Antibody Fv mutations against a Paenibacillus DUF4287 domain-containing protein

Target sequence: MANTEEPRSYESRDIQVLSSIKPSEWTAIELKYHHKSMSELAPWLNEQGTYMHGQIIQEIERRGGLTL

Starting design: VH: QVQLPESGPRLVKPSETLSLTCSVSGESISDKLYVYTWIRQHPGKGLEWIGNIIPSVSENYSPSLKTRLTISIDTSKNQFYLRLNSATAADTAVYYCARMTSWYDEDTGEYRTIQVWGQGTTVTVSS VL: DIVMTQSPLSLPVTPGEPASISCRSSQSLLDSKGYNQLDWYLQKPGQSPQLLIYLASNRASGVPDRFSGSGSGTYFTLKISRVEAEDVGVYYCMQIVQLPATFGQGTKVEIK

Predicted structure:
């Protein structure tokens, strides 16, 4: 049964590592964690951050959304 | 637990570059999407937000300082930096590094607040 | 930029008296989720600022219940129901609803 709690940061590889690889290589937990974080950060994302968030959203959509 | 000591020269000559280091201890600077921040306090004028860095994601700068200001990070040293070119007497201040939560923090219940301040370092720009 | 204006700038008090500090913003501090992105900080003499109230009305951990925050939109108030000697220092409001983050000028609370 899927855990309905929000993923914790320790369940995700460091953002430095993730930012150097394509979101298609991220785990579902990593996608969910960073999608939540960047959604809440949205007013503070510059052009680079907004692009990264868009790539995460596109990969979530490619997978048919994230089933929790 | 988390500490943010600032370090760097206390005296800077006019036109030179003001450079400060914030050493992060008690957490990995790249673990969560925290907002690592520089704030300064002018004599008699109070607090001013200078800018921030969200590691690997975004940097933001105060519009009044943007042309002279760089904030950068070295994740291998767990440090972030302030570099302010062409210093003037108006840059004399106590400089704080600070850490903000970028989202609701389930452990503390806090949301987009400055949770940790450094002790502050005084920088004087003078001949 | 959102301009934050505090009143009064100096507030001499007698211990045991109530105190009230106001903070006005030039624009609404409500975010898209309905939270007022307004914090209050206390800087005691010789110390770094410390968080007192977040989201307009929530006390930070360890803050005594004599401190309360209220307000919404563009007008906010910090109240101390009975001032104690340890409450002296400079109080700042800060908005983070948009960048640049901005602070009020500070209110110096001191024993008269």
């Amino acid at each position: 049964m899927a855990n309905t709690e929000e993923p914790r940061s320790y369940e995700s590889r460091d953002i430095q590592v993730l930012s150097s690889i394509k979101p298609s290589e991220w785990t579902a937990i990593e996608l969910k964690y960073h999608h939540k974080s960047m959604s809440e950060l949205a007013p503070w994302l510059n052009e680079q951050g907004t692009y990264m968030h868009g790539q995460i959203i596109q990969e979530i959509e490619r997978r048919g959304g994230l089933t929790l | 637990q988390v500490q943010l000591p600032e370090s760097g020269p206390r005296l800077v000559k006019p036109s030179e570059t003001l450079s400060l280091t914030c050493s992060v201890s008690g957490e990995s600077i790249s673990d969560k999407l925290y907002v690592y921040t520089w704030i300064r306090q002018h004599p008699g004028k109070g607090l001013e937000w200078i800018g921030n860095i969200i590691p690997s994601v975004s940097e933001n700068y105060s519009p009044s300082l943007k042309t002279r200001l760089t904030i950068s990070i070295d994740t291998s040293k767990n440090q972030f930096y302030l570099r302010l070119n062409s210093a003037t007497a108006a840059d004399t201040a106590v400089y704080y590094c600070a850490r903000m939560t970028s989202w609701y923090d389930e452990d503390t219940g806090e949301y987009r607040t400055i949770q940790v301040w450094g002790q502050g370092t005084t920088v004087t720009v003078s001949s | 930029d959102i301009v934050m204006t505090q009143s009064p700038l100096s507030l001499p008090v007698t211990p045991g008296e109530p105190a009230s500090i106001s903070c006005r913003s030039s624009q609404s501090l409500l975010d898209s989720k309905g939270y007022n992105q307004l914090d209050w900080y206390l800087q005691k003499p010789g110390q770094s600022p410390q968080l007192l109230i977040y989201l307009a009305s929530n006390r930070a951990s360890g803050v005594p219940d004599r401190f309360s925050g209220s307000g919404s939109g563009t007008y906010f108030t910090l109240k101390i129901s009975r001032v104690e000697a340890e409450d002296v220092g400079v109080y700042y409001c800060m908005q983070i609803v948009q960048l640049p983050a901005t602070f009020g000028q500070g209110t110096k609370v001191e024993i008269k």

The site is mostly helical, with D14, L45 and N46 in loops. At the start, heavy and light chain side chains surround target W44, CDR-H2 hydrogen-bonds around N46, and CDR-H1 and CDR-H3 meet L41. All structures and binding changes here are computed predictions, not measurements.

H: and L: mark the binder's heavy and light chains, and unprefixed residues belong to the target. Numbering is sequential along each chain, not by an antibody scheme.

Trial 1. The mutations are S to R at position H:58 (CDR-H2), S to T at H:102 (CDR-H3) and L to V at L:99 (CDR-L3). The variant comes out far behind the starting design in the prediction and has no reliable pose. H:S58 had hydrogen-bonded to N46, H:S102 lay against L41, and L:L99 against W44. Arginine may be too long for the serine's place, though any of the three could be responsible.

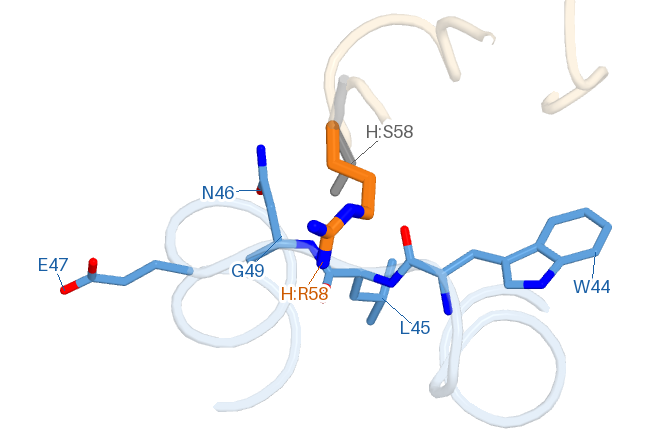
S to R at H:58, overlaid on the earlier pose near W44, L45 and N46, with the old side chain gray, the new one orange and target residues blue. Dashes in these pictures mark polar contacts in a single prediction; the text counts only contacts that most of the models share.

Trial 2. With V to A at position H:57 (CDR-H2) and E to R at H:106 (CDR-H3), the design falls behind in the prediction, and its placement is uncertain. H:V57 bonded to G49 backbone to backbone, which alanine could also do. H:E106 grazed E6 and R8, so reversing its charge might bring repulsion from R8.

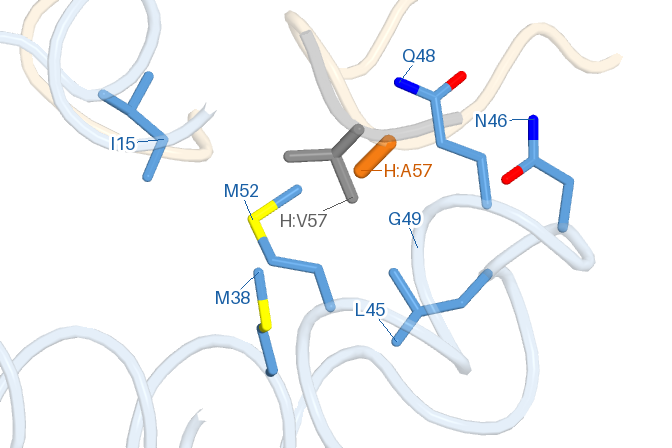
V to A at H:57, with I15, N46, Q48 and G49.

Trial 3. S to T at position H:58 and S to P at H:102 leave the variant behind in the prediction, without a dependable pose. Threonine keeps a hydroxyl for N46 but adds a branch that may not fit. Proline constrains the backbone where serine met L41, which is another possible cause.

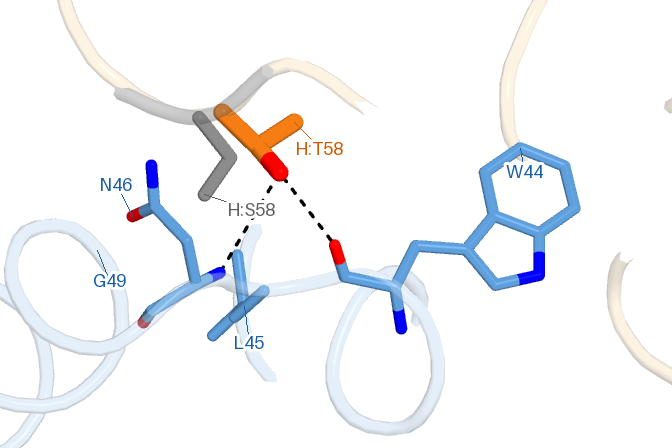
S to T at H:58, near W44, L45 and N46.

Trial 4. This trial combines K to G at position H:32 (CDR-H1), V to Y at H:57 and N to Y at H:60 (CDR-H2). It comes out far behind, and the prediction settles on no clear pose. Glycine removes the side chain that rested on S9. The tyrosines may crowd a loop that bonded closely to the target backbone, through H:V57 at G49 and H:N60 at W44.

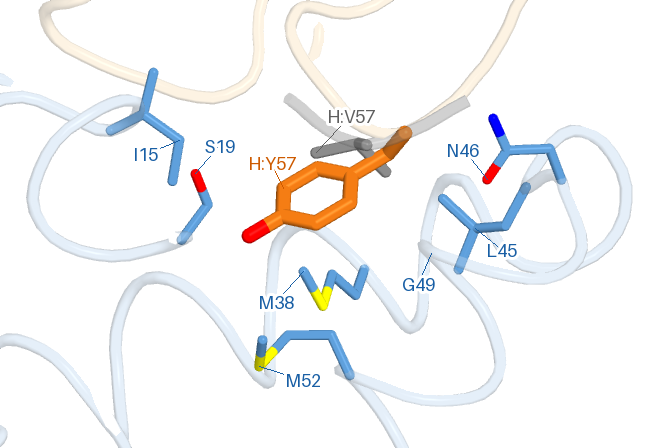
V to Y at H:57, with I15, N46, G49 and M52.

Trial 5. S to A at position H:56 and E to T at H:59, both in CDR-H2, join R to F at H:112 (CDR-H3). The prediction puts the variant far behind and cannot place it with confidence. H:S56 had contacted I15 and Q48, while H:E59 only brushed N46. H:R112 lay against W44 and hydrogen-bonded to the E40 backbone, a bond that phenylalanine's side chain cannot make.

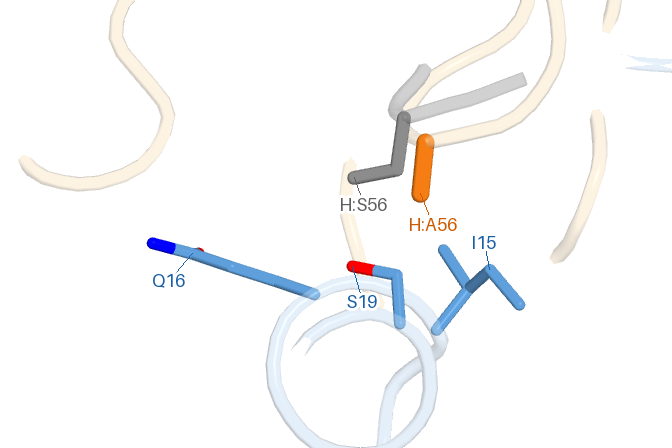
S to A at H:56, overlaid on the earlier pose beside I15, Q16 and S19.

Trial 6. D to E at position H:31 (CDR-H1), with P to Y at H:55 and S to G at H:56 (CDR-H2), comes out ahead in the prediction. Proline scarcely reached I15, whereas H:Y55 hydrogen-bonds to D14 and lies across D14, I15 and Q16. H:G56 gives up the serine's contacts, H:E31 only skims S9, and H:L33 loses I15, S37 and M38. The tyrosine's broad footprint is the likeliest benefit, though it is not tested alone. All three mutations carry forward.

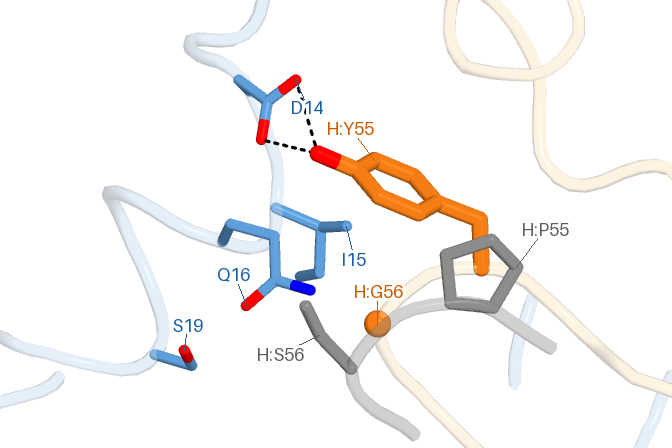
S to G at H:56 and P to Y at H:55, with D14, I15 and Q16.

Trial 7. Y to H at position H:104 and E to D at H:106 (CDR-H3), plus I to F at L:96 (CDR-L3), land far behind the best design so far in the prediction. H:H104 gains a backbone hydrogen bond to K36, and H:106 stays out of steady contact. L:F96 still meets W44 but lacks the isoleucine's backbone bond to it, and H:Y55 loses D14. The larger ring may disturb the fit around W44.

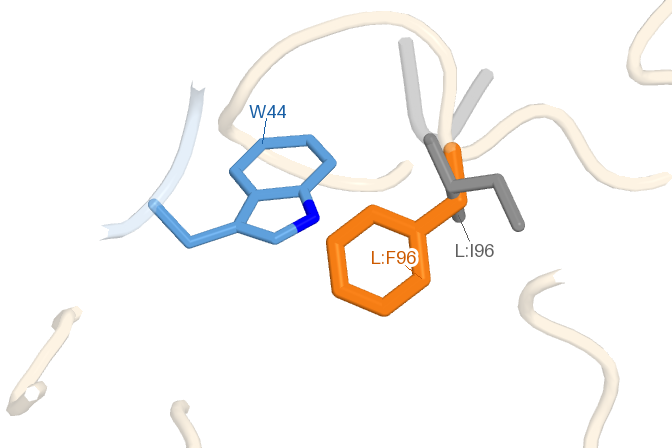
I to F at L:96, beside W44.

Trial 8. E to T at position H:59 and Q to R at L:37 (CDR-L1) put the design ahead in the prediction. H:T59 keeps the backbone hydrogen bond to N46, and L:R37 reaches P43, where glutamine had no lasting contact. Arginine's length may help, as may the added net positive charge against a site containing E40. Both mutations are kept, so threonine at H:59, also present in trial 5, is at least tolerated here.

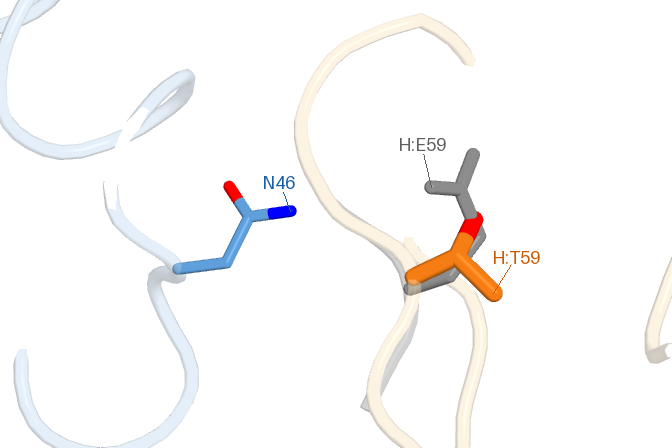
E to T at H:59, next to N46.

Trial 9. T back to E at position H:59, Y to L at H:111 (CDR-H3) and R to Y at L:37 come out far behind in the prediction. The backbone bond from H:59 to N46 survives. However, H:L111 loses the tyrosine's contact with E40, and L:Y37 loses the arginine's with P43. These losses suggest that the contacts flanking W44 matter.

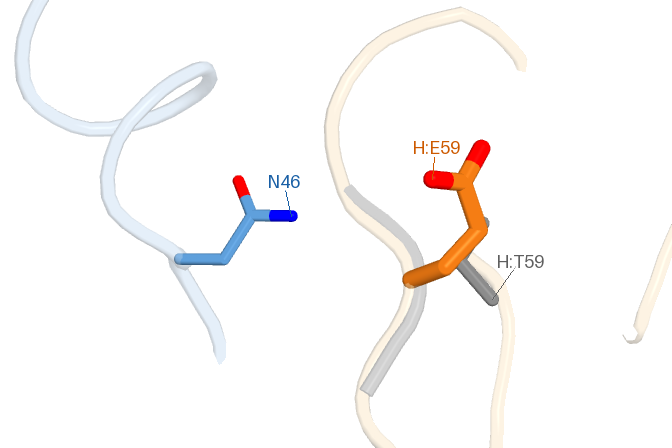
T to E at H:59, next to N46.

Trial 10. With K to R at position H:32, Y to H at H:34 (both CDR-H1) and E to R at H:110 (CDR-H3), the prediction is about level, and the best design so far stays. H:R32 touches S9 more lightly than lysine did, and the other two positions have no steady contact before or after. H:D105 gains a salt bridge to K36 but also nears the like-charged E40, effects that may cancel.

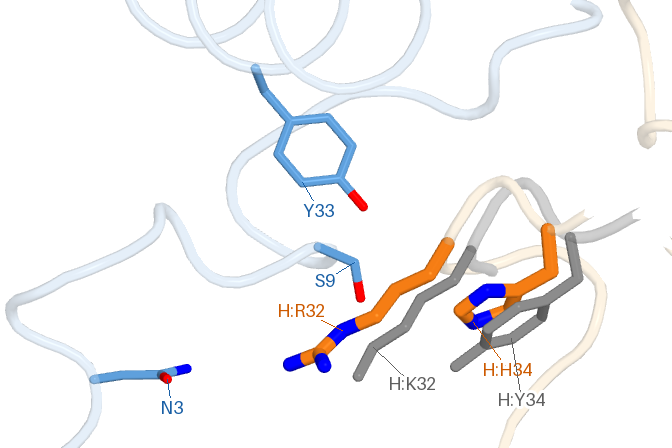
K to R at H:32 and Y to H at H:34, with N3, S9 and Y33.

Trial 11. V to Y at position H:35 (CDR-H1), E to M at H:106 and A to V at L:101 (CDR-L3) drop the variant far behind in the prediction, with no trustworthy pose. H:V35 sat against W44 and L:A101 at its edge, while H:E106 had no steady contact. Enlarging two neighbours of W44 together may leave too little room for its ring.

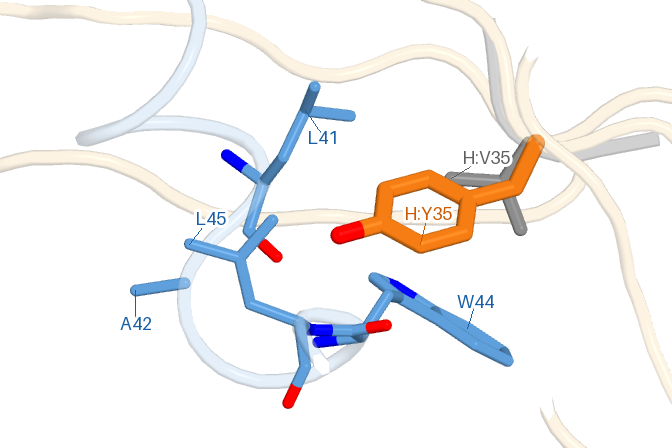
V to Y at H:35, overlaid on the earlier pose near L41, W44 and L45.

Trial 12. The variant with V to L at position H:35, Y to K at H:104 and I to F at L:96 comes out behind in the prediction. H:L35 reaches L41 as well as W44, L:F96 stays on W44, and H:104 trades a faint contact with K36 for one with E40. H:N52 loses W44, which hints at crowding. New bonds to G49 and R8 evidently do not compensate.

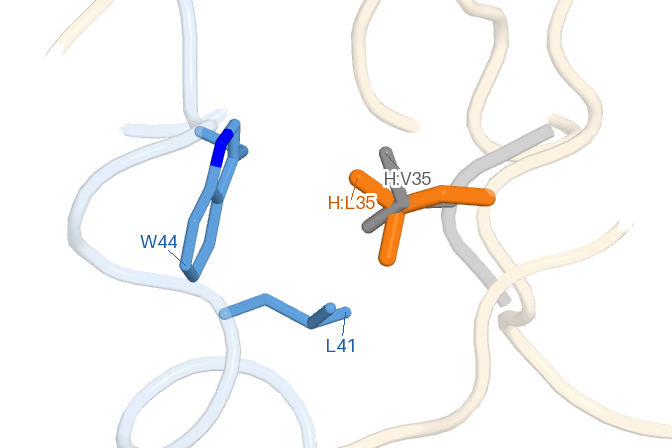
V to L at H:35, with L41 and W44.

Trial 13. S to F at position H:58 and I to M at L:96 finish far behind in the prediction, and no convincing pose emerges. Phenylalanine cannot make the serine's side-chain hydrogen bonds at N46, and methionine replaces a branched neighbour of W44 with a flexible one. Every replacement tried at H:58 is larger than serine and belongs to a losing variant, suggesting a tight spot, though none is made alone.

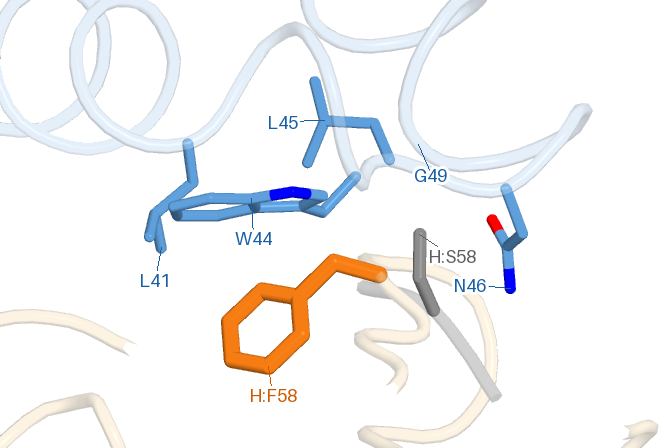
S to F at H:58, near W44, L45 and N46.

Trial 14. E to L at position H:31, V to A at H:35 and Y to L at H:55 trail the best design so far in the prediction. H:L31 loses the hydrogen bond that glutamate now makes to S9. H:L55 still covers I15 and Q16 but lets go of D14, and H:A35 still touches W44. The lost polar bonds are a plausible cause, as is thinner packing from alanine.

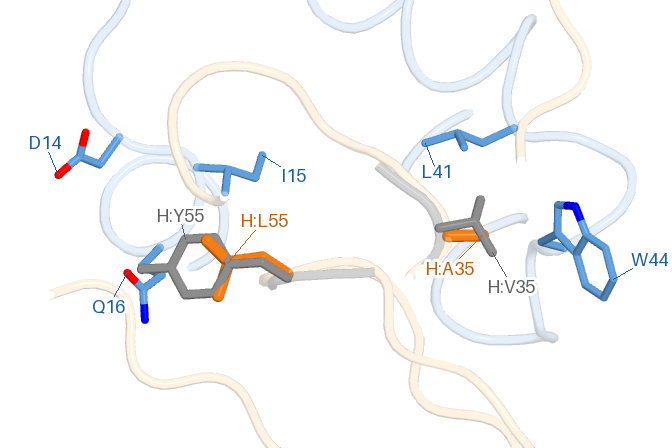
Y to L at H:55 and V to A at H:35, with D14, I15, Q16, L41 and W44.

Trial 15. Three CDR-H3 mutations, M to F at position H:100, T to S at H:101 and R to H at H:112, come out ahead in the prediction. H:F100 takes over the methionine's contact with W44, and its rigid aromatic ring may suit tryptophan better. The other two positions have no steady target contact before or after, so the contacts cannot show what they contribute. All three are kept.

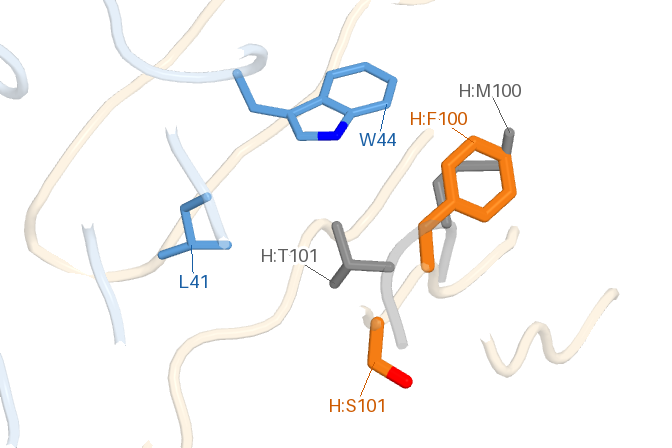
M to F at H:100 and T to S at H:101, with L41 and W44.

Trial 16. The prediction places K to R at position H:32, N to S at H:60 and G to Y at H:109 (CDR-H3) far behind. H:R32 adds a hydrogen bond to S9, H:S60 keeps the bond to the W44 backbone, and H:109 stays out of steady contact. Yet the pose shifts, and H:E31 loses its bond to S9, H:Y55 its bond to D14, and H:I54 its contact with W44. Since H:R32 appears in the level variant of trial 10, the other two mutations are likelier causes.

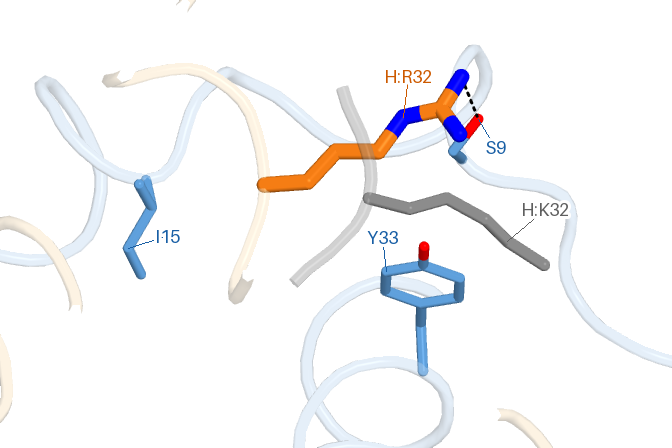
K to R at H:32, with S9, I15 and Y33.

The best design overall comes from trial 15 and includes the mutations of trials 6 and 8. It is far ahead of the start in the prediction, and its interface is modelled with confidence.

Final design: VH: QVQLPESGPRLVKPSETLSLTCSVSGESISEKLYVYTWIRQHPGKGLEWIGNIIYGVSTNYSPSLKTRLTISIDTSKNQFYLRLNSATAADTAVYYCARFSSWYDEDTGEYHTIQVWGQGTTVTVSS VL: DIVMTQSPLSLPVTPGEPASISCRSSQSLLDSKGYNRLDWYLQKPGQSPQLLIYLASNRASGVPDRFSGSGSGTYFTLKISRVEAEDVGVYYCMQIVQLPATFGQGTKVEIK

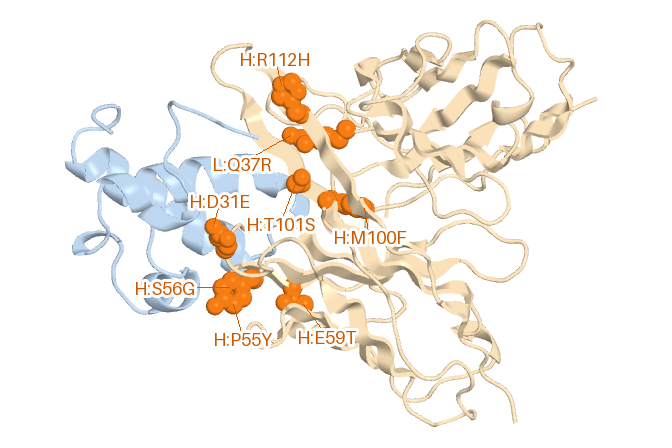
The whole final complex, with the target pale blue, the binder pale orange and side chains that differ from the start as orange spheres.

The predictions favor a close, largely hydrophobic enclosure for W44, formed by H:V35, H:W49, H:N52, H:I54, H:F100, L:I96, L:L99 and L:A101. Around it, they favor a small hydroxyl side chain at H:58 for N46, asparagine at H:60 for the W44 backbone, and a hydrogen-bonding aromatic at H:55 spanning D14 to Q16. At the edges, the favored design has glutamate at H:31 for S9, tyrosine at H:111 against E40 and a long arginine at L:37 reaching P43.

They disfavor added bulk at H:58, resizing H:35, replacing L:I96, and changes that cost the D14 bond or the P43 and E40 contacts. Because every trial changes several residues, these preferences for single positions remain inferences.